Tuning a minibinder against a staphylococcal YozE protein

The target is a YozE SAM-like domain-containing protein from Staphylococcus.

Target sequence: MEKVNFRPAEFAAAYIQTLPHSRKPNEFGSKVAYESYMNERLELYFENFVDAAFYADNRSKENFDDEN

Starting binder sequence: MSPEEKALRKEIGEGLVDFLAGLLLDMLEDIEEATESPRVKKVVRELIVKLRKEAEEAKPLGFEEIRQAFGRILKNIFKAVDAA

Here is the predicted structure of the unmutated complex.
């Protein structure tokens, strides 16, 4: 696998883009349902982004320490 | 908190803002495509401009403040679309 020189935040953004894409507004029976869906999605991606970014930072440090 | 940890958190925060703004930008584009209302389309285009400004203002914030800022932005988008 080629080495990837991403900053932790850039890795997190790329990782999250592999997750399922947003559902469209027309897929919902009401504006309230779509708004609720987007609120849940916003919270989910906030948490996953932060977790992925710290995970990537920790993995990078562990690999460098092991190589030394 | 060490200087290295502060720098990492700042970098993550800025990336987080860009990512969440991208999510909401995609949502606004989907709303604009889905509607047949010229008024809603115009409001959505105005909200895209506002979103970019609000995202830049959120970049120096801590994680919790970023979460709360984007929660308010999302709520305000739906209020504006409803009012159109």
């Amino acid at each position: 696998m080629e080495k990837v020189n991403f900053r932790p935040a850039e890795f997190a953004a790329a990782y999250i883009q592999t997750l399922p894409h947003s559902r469209k507004p027309n897929e919902f029976g009401s504006k309230v349902a779509y708004e609720s869906y987007m609120n849940e999605r916003l919270e989910l991606y906030f948490e996953n982004f932060v977790d992925a970014a710290f995970y990537a930072d920790n993995r990078s440090k562990e690999n460098f320490d092991d190589e030394n | 908190m060490s200087p290295e940890e502060k720098a990492l958190r700042k970098e993550i925060g800025e990336g987080l803002v860009d990512f969440l703004a991208g999510l909401l930008l995609d949502m606004l584009e989907d709303i604009e495509e889905a509607t047949e209302s010229p008024r809603v389309k115009k409001v959505v285009r105005e909200l895209i401009v506002k979103l970019r400004k609000e995202a830049e203002e959120a970049k120096p914030l801590g994680f919790e403040e970023i979460r709360q800022a984007f929660g308010r932005i999302l709520k305000n988008i739906f209020k504006a679309v409803d009012a159109a």

All the structures and binding changes described here are computed predictions, not experimental observations.

What happens to predicted affinity with the binder mutations M27F and F70T? In the starting design, our first baseline, Met27 rests against the target's Tyr34 and Met38, and Phe70 against its Leu42. Predicted affinity falls sharply, and the variant cannot be placed reliably on the target. A rigid ring may fit poorly where methionine could flex, or threonine may leave a hollow, but the two effects cannot be separated.

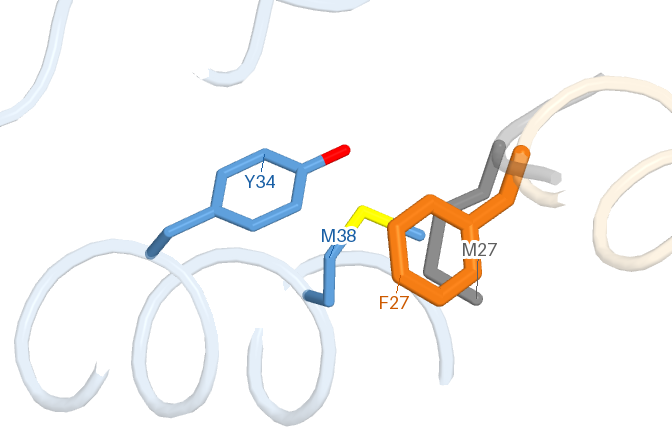
M27F beside target Tyr34 and Met38, with the old side chain in gray, the new one in orange and target residues in blue. These views use one predicted model apiece and draw its polar contacts as dashes; only those that persist from model to model count as bonds in the text.

How would L20I change the binder's engagement, given that Leu20 lies against target Leu42 and Phe46? It weakens the modelled engagement. Ile20 keeps only Leu42, and the binder's Leu8, Ile12 and Leu23 also lose some packing. Isoleucine branches closer to the backbone, which may shift how the first helix sits.

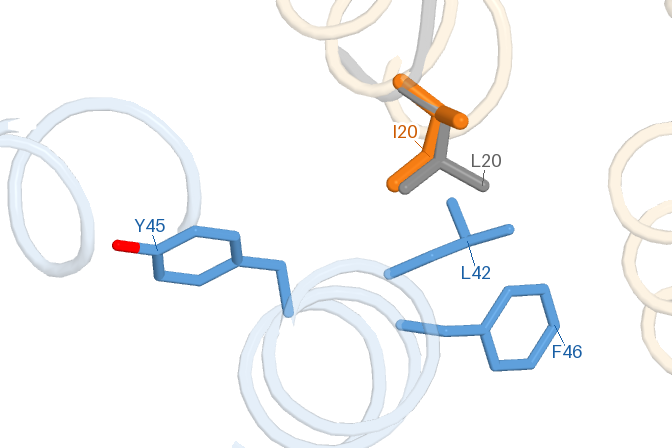
L20I with target Leu42, Tyr45 and Phe46.

Would a variant with D26E and V81L bind better or worse than the baseline? Neither Asp26 nor Val81 has a steady contact with the target. Predicted binding is about the same. Glu26 just grazes target Ser22, and Leu81 brushes target Lys31, probably too lightly to matter. Neither mutation is kept.

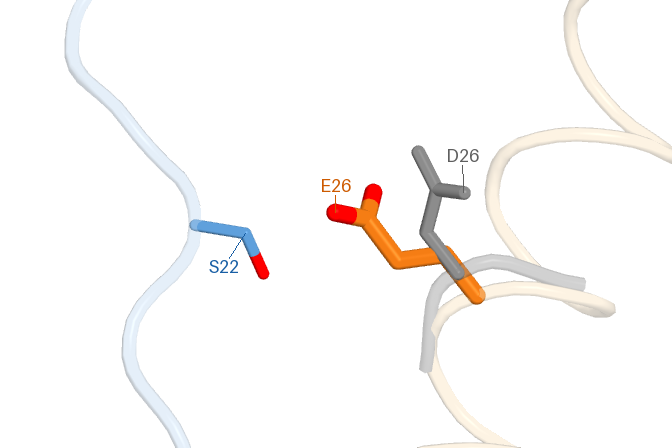
D26E near target Ser22.

Should we expect A34S and F78V to leave binding intact? The binder's Ala34 touches target Pro25, while its Phe78 spreads across target Tyr34, Glu35 and Met38. The prediction changes for the worse. Ser34 hardly reaches the proline, and Val78 retains only Glu35. Losing the broad aromatic surface is a plausible cause, although the serine may contribute.

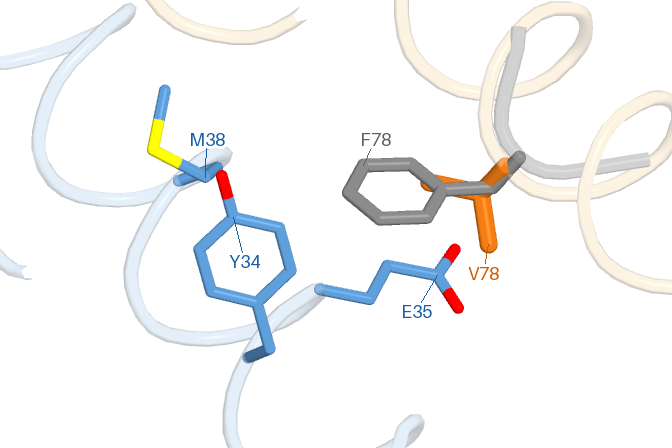
F78V with target Tyr34, Glu35 and Met38.

Does L74N tend to improve or spoil binding? Leu74, on the binder's third helix, sits against target Met38, Asn39 and Leu42. In the prediction it does neither, and the baseline stays. Asn74 keeps Leu42 and forms a hydrogen bond to Asn39. On the first helix, Leu24 gains contact with target Leu42, while Leu20 and Leu23 lose some packing. The new interactions may roughly repay the lost ones.

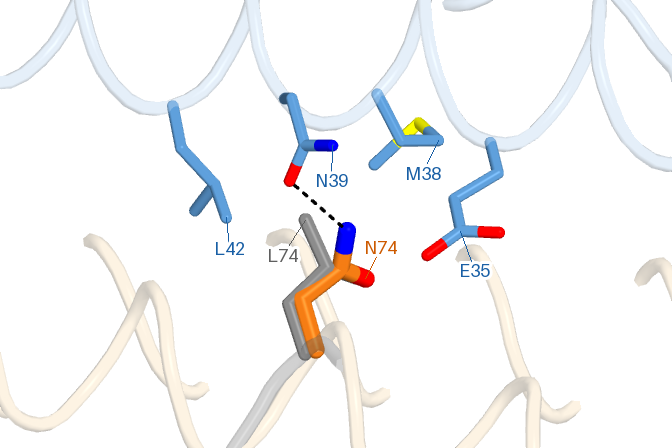
L74N among target Glu35, Met38, Asn39 and Leu42.

How does predicted affinity respond to M27F paired with R67M? Met27 contacts target Tyr34 and Met38, while Arg67 lies along target Glu43 and Phe46 and forms a salt bridge with the glutamate. Predicted affinity drops steeply, and no dependable bound arrangement emerges. Uncharged methionine cannot replace that salt bridge. M27F is also suspect, since both variants containing it fare badly, but neither tests it alone.

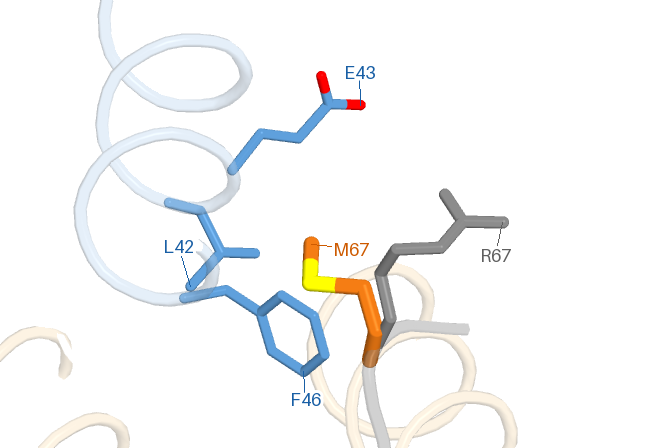
R67M with target Leu42, Glu43 and Phe46.

What would F70L do to engagement, with Phe70 leaning on target Leu42? It leaves modelled engagement essentially unchanged and is not carried forward. Leu70 reaches the same leucine, and the binder's Leu20 picks up target Tyr45. A medium-sized hydrophobic side chain appears to serve here as well as a ring.

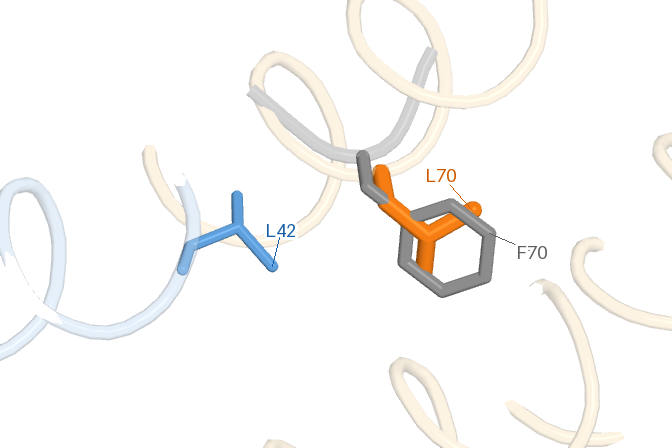
F70L beside target Leu42.

Would D30A with I31W bind better or worse than the baseline? Asp30 touches target Lys24 and Pro25, pairing its charge with the lysine, and Ile31 meets target Tyr34. Predicted binding is far worse. Ala30 loses the salt bridge and only skims its old partners. Trp31 reaches both Tyr34 and Pro25, but the binder's Ala34 comes away from that proline. The missing charge, crowding by tryptophan, or both could be responsible.

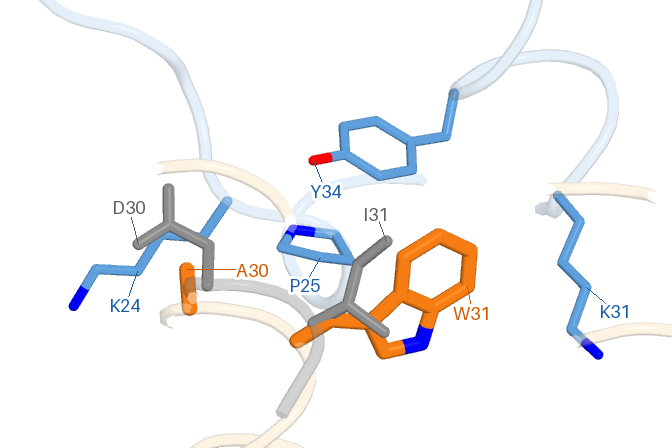
D30A and I31W with target Lys24, Pro25, Lys31 and Tyr34.

Is binding likely to stay as it is with L8N and E11V? Leu8 nestles among target Pro8, Phe54 and Asp57, and Glu11 makes a salt bridge to target Arg7. Computed binding becomes much worse, with no trustworthy placement of the binder. Removing a hydrophobic contact and a charge pair together may release this end of the first helix, though each mutation's share is unknown.

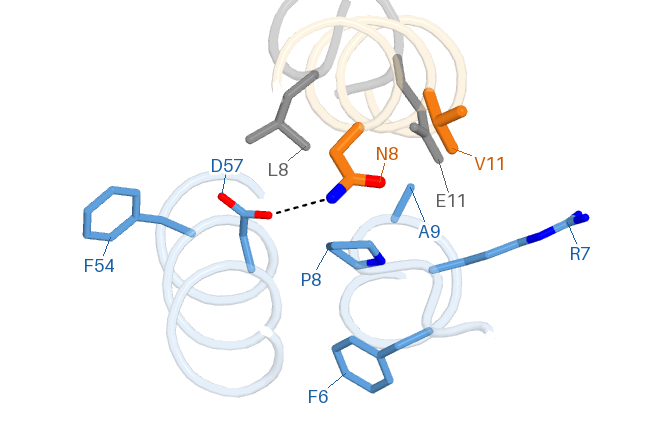
L8N and E11V with target Phe6, Arg7, Pro8, Ala9, Phe54 and Asp57.

Do L20F and K75W help or harm binding? Leu20 contacts target Leu42 and Phe46, whereas Lys75 only brushes target Glu35. The pair is predicted to harm it. Phe20 keeps the leucine's partners and adds target Tyr45, Trp75 finds no lasting contact, and the binder's Asp82 ends up near target Glu35. Repulsion between those acids, or strain from the larger side chains, may outweigh the added packing.

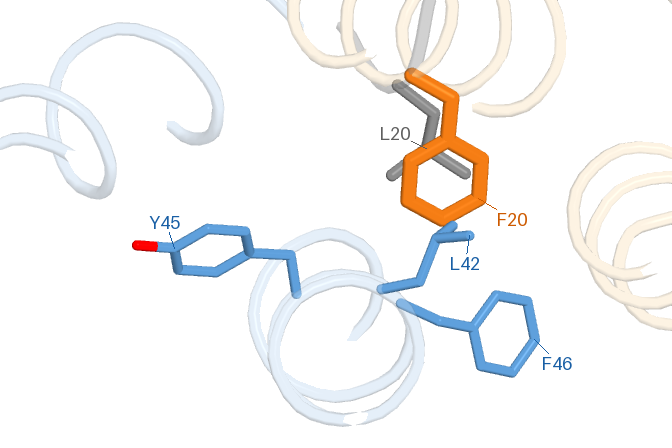
L20F with target Leu42, Tyr45 and Phe46.

Where does predicted affinity go with L16T? Leu16 lies against the rings of target Phe46 and Phe49. Predicted affinity falls a long way, and the binder's position becomes uncertain. Threonine is shorter, more polar and less comfortable in a helix than leucine, so it probably covers this aromatic patch poorly.

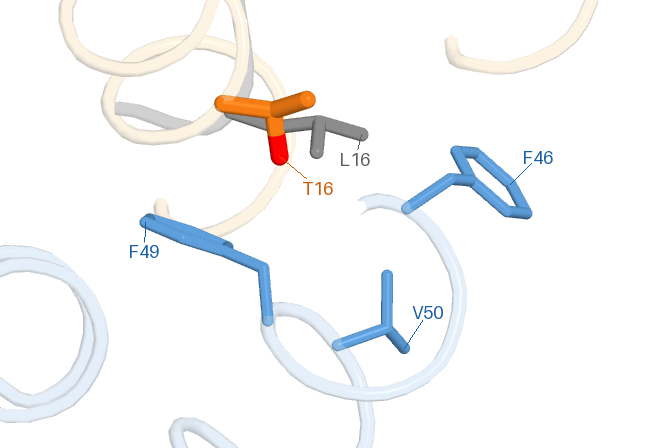
L16T, laid onto the baseline's pose, with target Phe46, Phe49 and Val50.

How would F63L alter engagement, given that Phe63 touches target Phe46, Val50 and Phe54? It strengthens the predicted engagement, and this variant becomes the baseline. Leu63 contacts only Phe54, while the binder's Leu20 trades target Phe46 for Tyr45. The contacts alone do not explain the gain, but a smaller side chain may let the helices settle more comfortably.

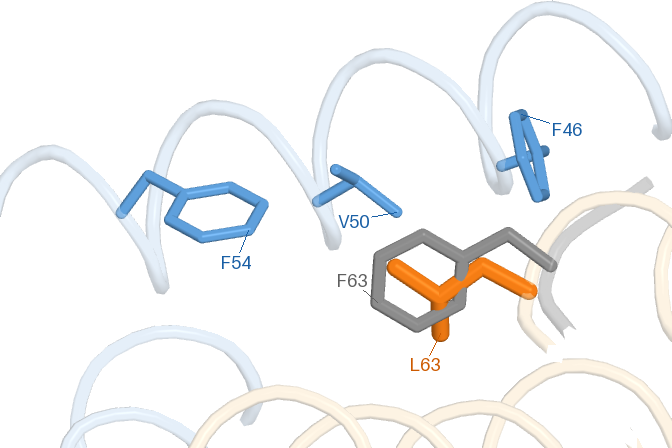
F63L with target Phe46, Val50 and Phe54.

How would a variant with F78D compare with this new baseline? Phe78 covers target Tyr34, Glu35 and Met38. The variant is predicted to bind much more weakly. Asp78 touches only Glu35, setting negative charges side by side, and the binder's Leu20 and Leu23 lose target Tyr45 and Met38, respectively. As with the variant containing F78V, lost coverage is a likely cost, here probably compounded by repulsion.

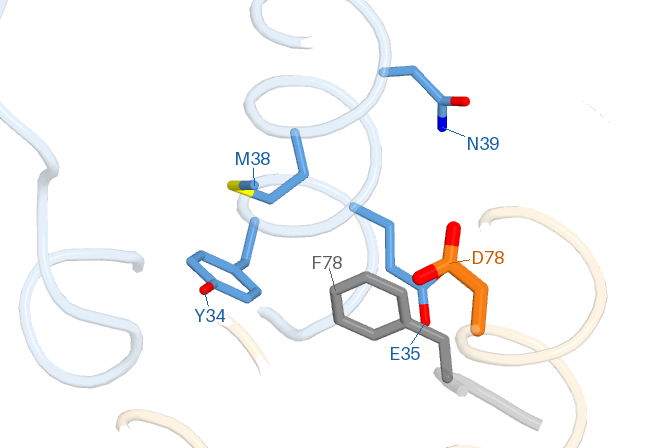
F78D with target Tyr34, Glu35, Met38 and Asn39.

Should R9Y and F19H leave binding intact or change it? Arg9 rests on target Phe54, and Phe19 on target Ile16, Tyr45 and Phe49. Predicted binding changes greatly for the better, and both mutations join F63L in the baseline. Tyr9 stays on Phe54, His19 contacts target Ala13 and Phe49, and the binder's Leu16 gains target Val50. Tyrosine may suit its aromatic neighbor better than arginine does, and a smaller residue may fit better at position 19, but neither can be credited alone.

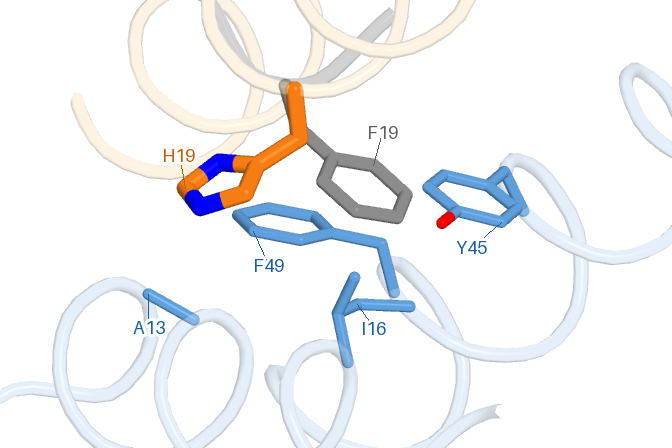
F19H with target Ala13, Ile16, Tyr45 and Phe49.

Does R72Q tend to improve or spoil binding? Arg72 is on the binder's third helix and makes no steady contact with the target. The mutation spoils predicted binding badly, leaving no reliable model of the complex. Interface contacts offer no explanation. The arginine might support the binder's own fold or charge balance, but that is speculation.

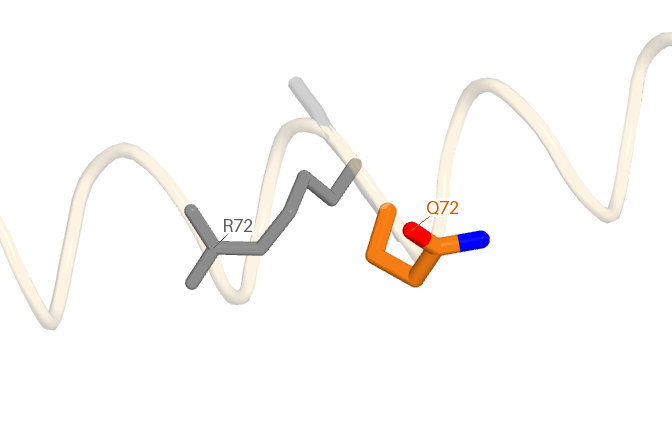
R72Q, laid onto the baseline's pose, with no target residue near enough to draw.

What change in predicted affinity follows H19V and P38E? His19 touches target Ala13 and Phe49, while Pro38, in the binder's second helix, has no stable target contact. Predicted affinity rises, and both mutations are kept. Val19 has the same partners as the histidine, Glu38 remains off the interface, and the binder's Ala34 loses target Pro25. The contacts do not show why this helps. Valine may better match its nonpolar neighbors, or replacing proline may benefit the helix.

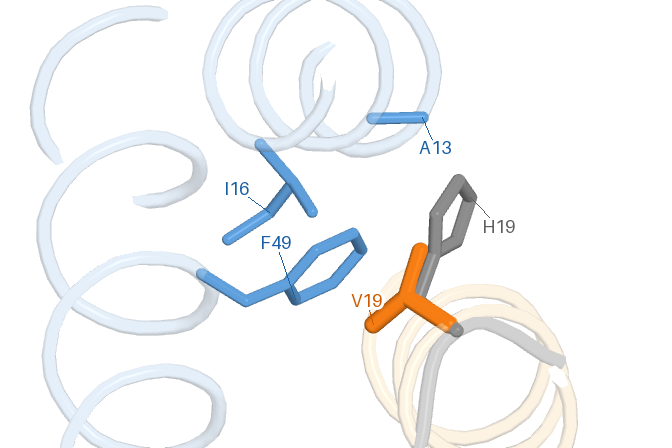
H19V with target Ala13, Ile16 and Phe49.

The best design overall carries R9Y, F19V (by way of histidine), P38E and F63L. It is predicted to bind far better than the starting design, and its interface is modelled with confidence.

Final binder sequence: MSPEEKALYKEIGEGLVDVLAGLLLDMLEDIEEATESERVKKVVRELIVKLRKEAEEAKPLGLEEIRQAFGRILKNIFKAVDAA

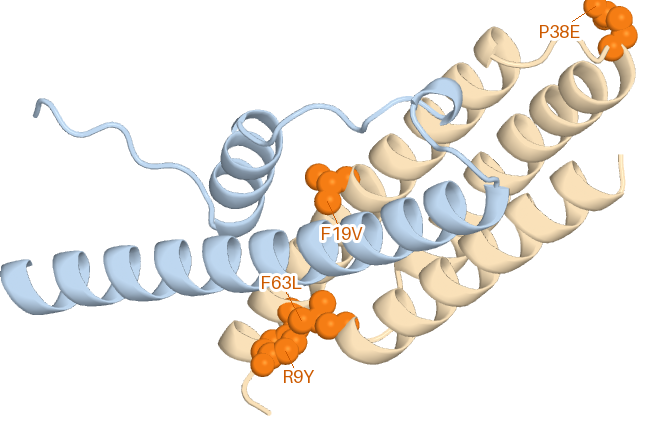
The whole final complex, with the target in pale blue, the binder in pale orange and side chains that differ from the start as orange spheres.

For this target, the predictions favor a long hydrophobic face built from the binder's first and third helices. At one end, binder Tyr9, Ile12, Leu16, Val19 and Leu63 cover the patch around target Phe46, Phe49 and Phe54, with Leu8 alongside on target Pro8. Fit seems to matter more than bulk: leucine beats phenylalanine at binder position 63, while tyrosine at 9 and valine at 19 each belong to a favorable pair of mutations.

In the middle, binder Leu20, Leu23, Phe70 and Leu74 surround target Leu42. Leucine fares best among the residues tried at 20, while 70 also accepts leucine and 74 tolerates a hydrogen-bonding asparagine. Farther along, binder Met27, Ile31 and Phe78 gather around target Tyr34, and position 78 appears to want a large nonpolar side chain. Salt bridges border this face, joining binder Glu11, Asp30, Arg67 and Asp82 to target Arg7, Lys24, Glu43 and Lys31, respectively.

The predictions argue against threonine at binder position 16, an acid at 78 and glutamine in place of Arg72. They also discourage large rings at 27 and 31 and removing the charges at 11, 30 and 67, though that evidence comes only from paired mutations.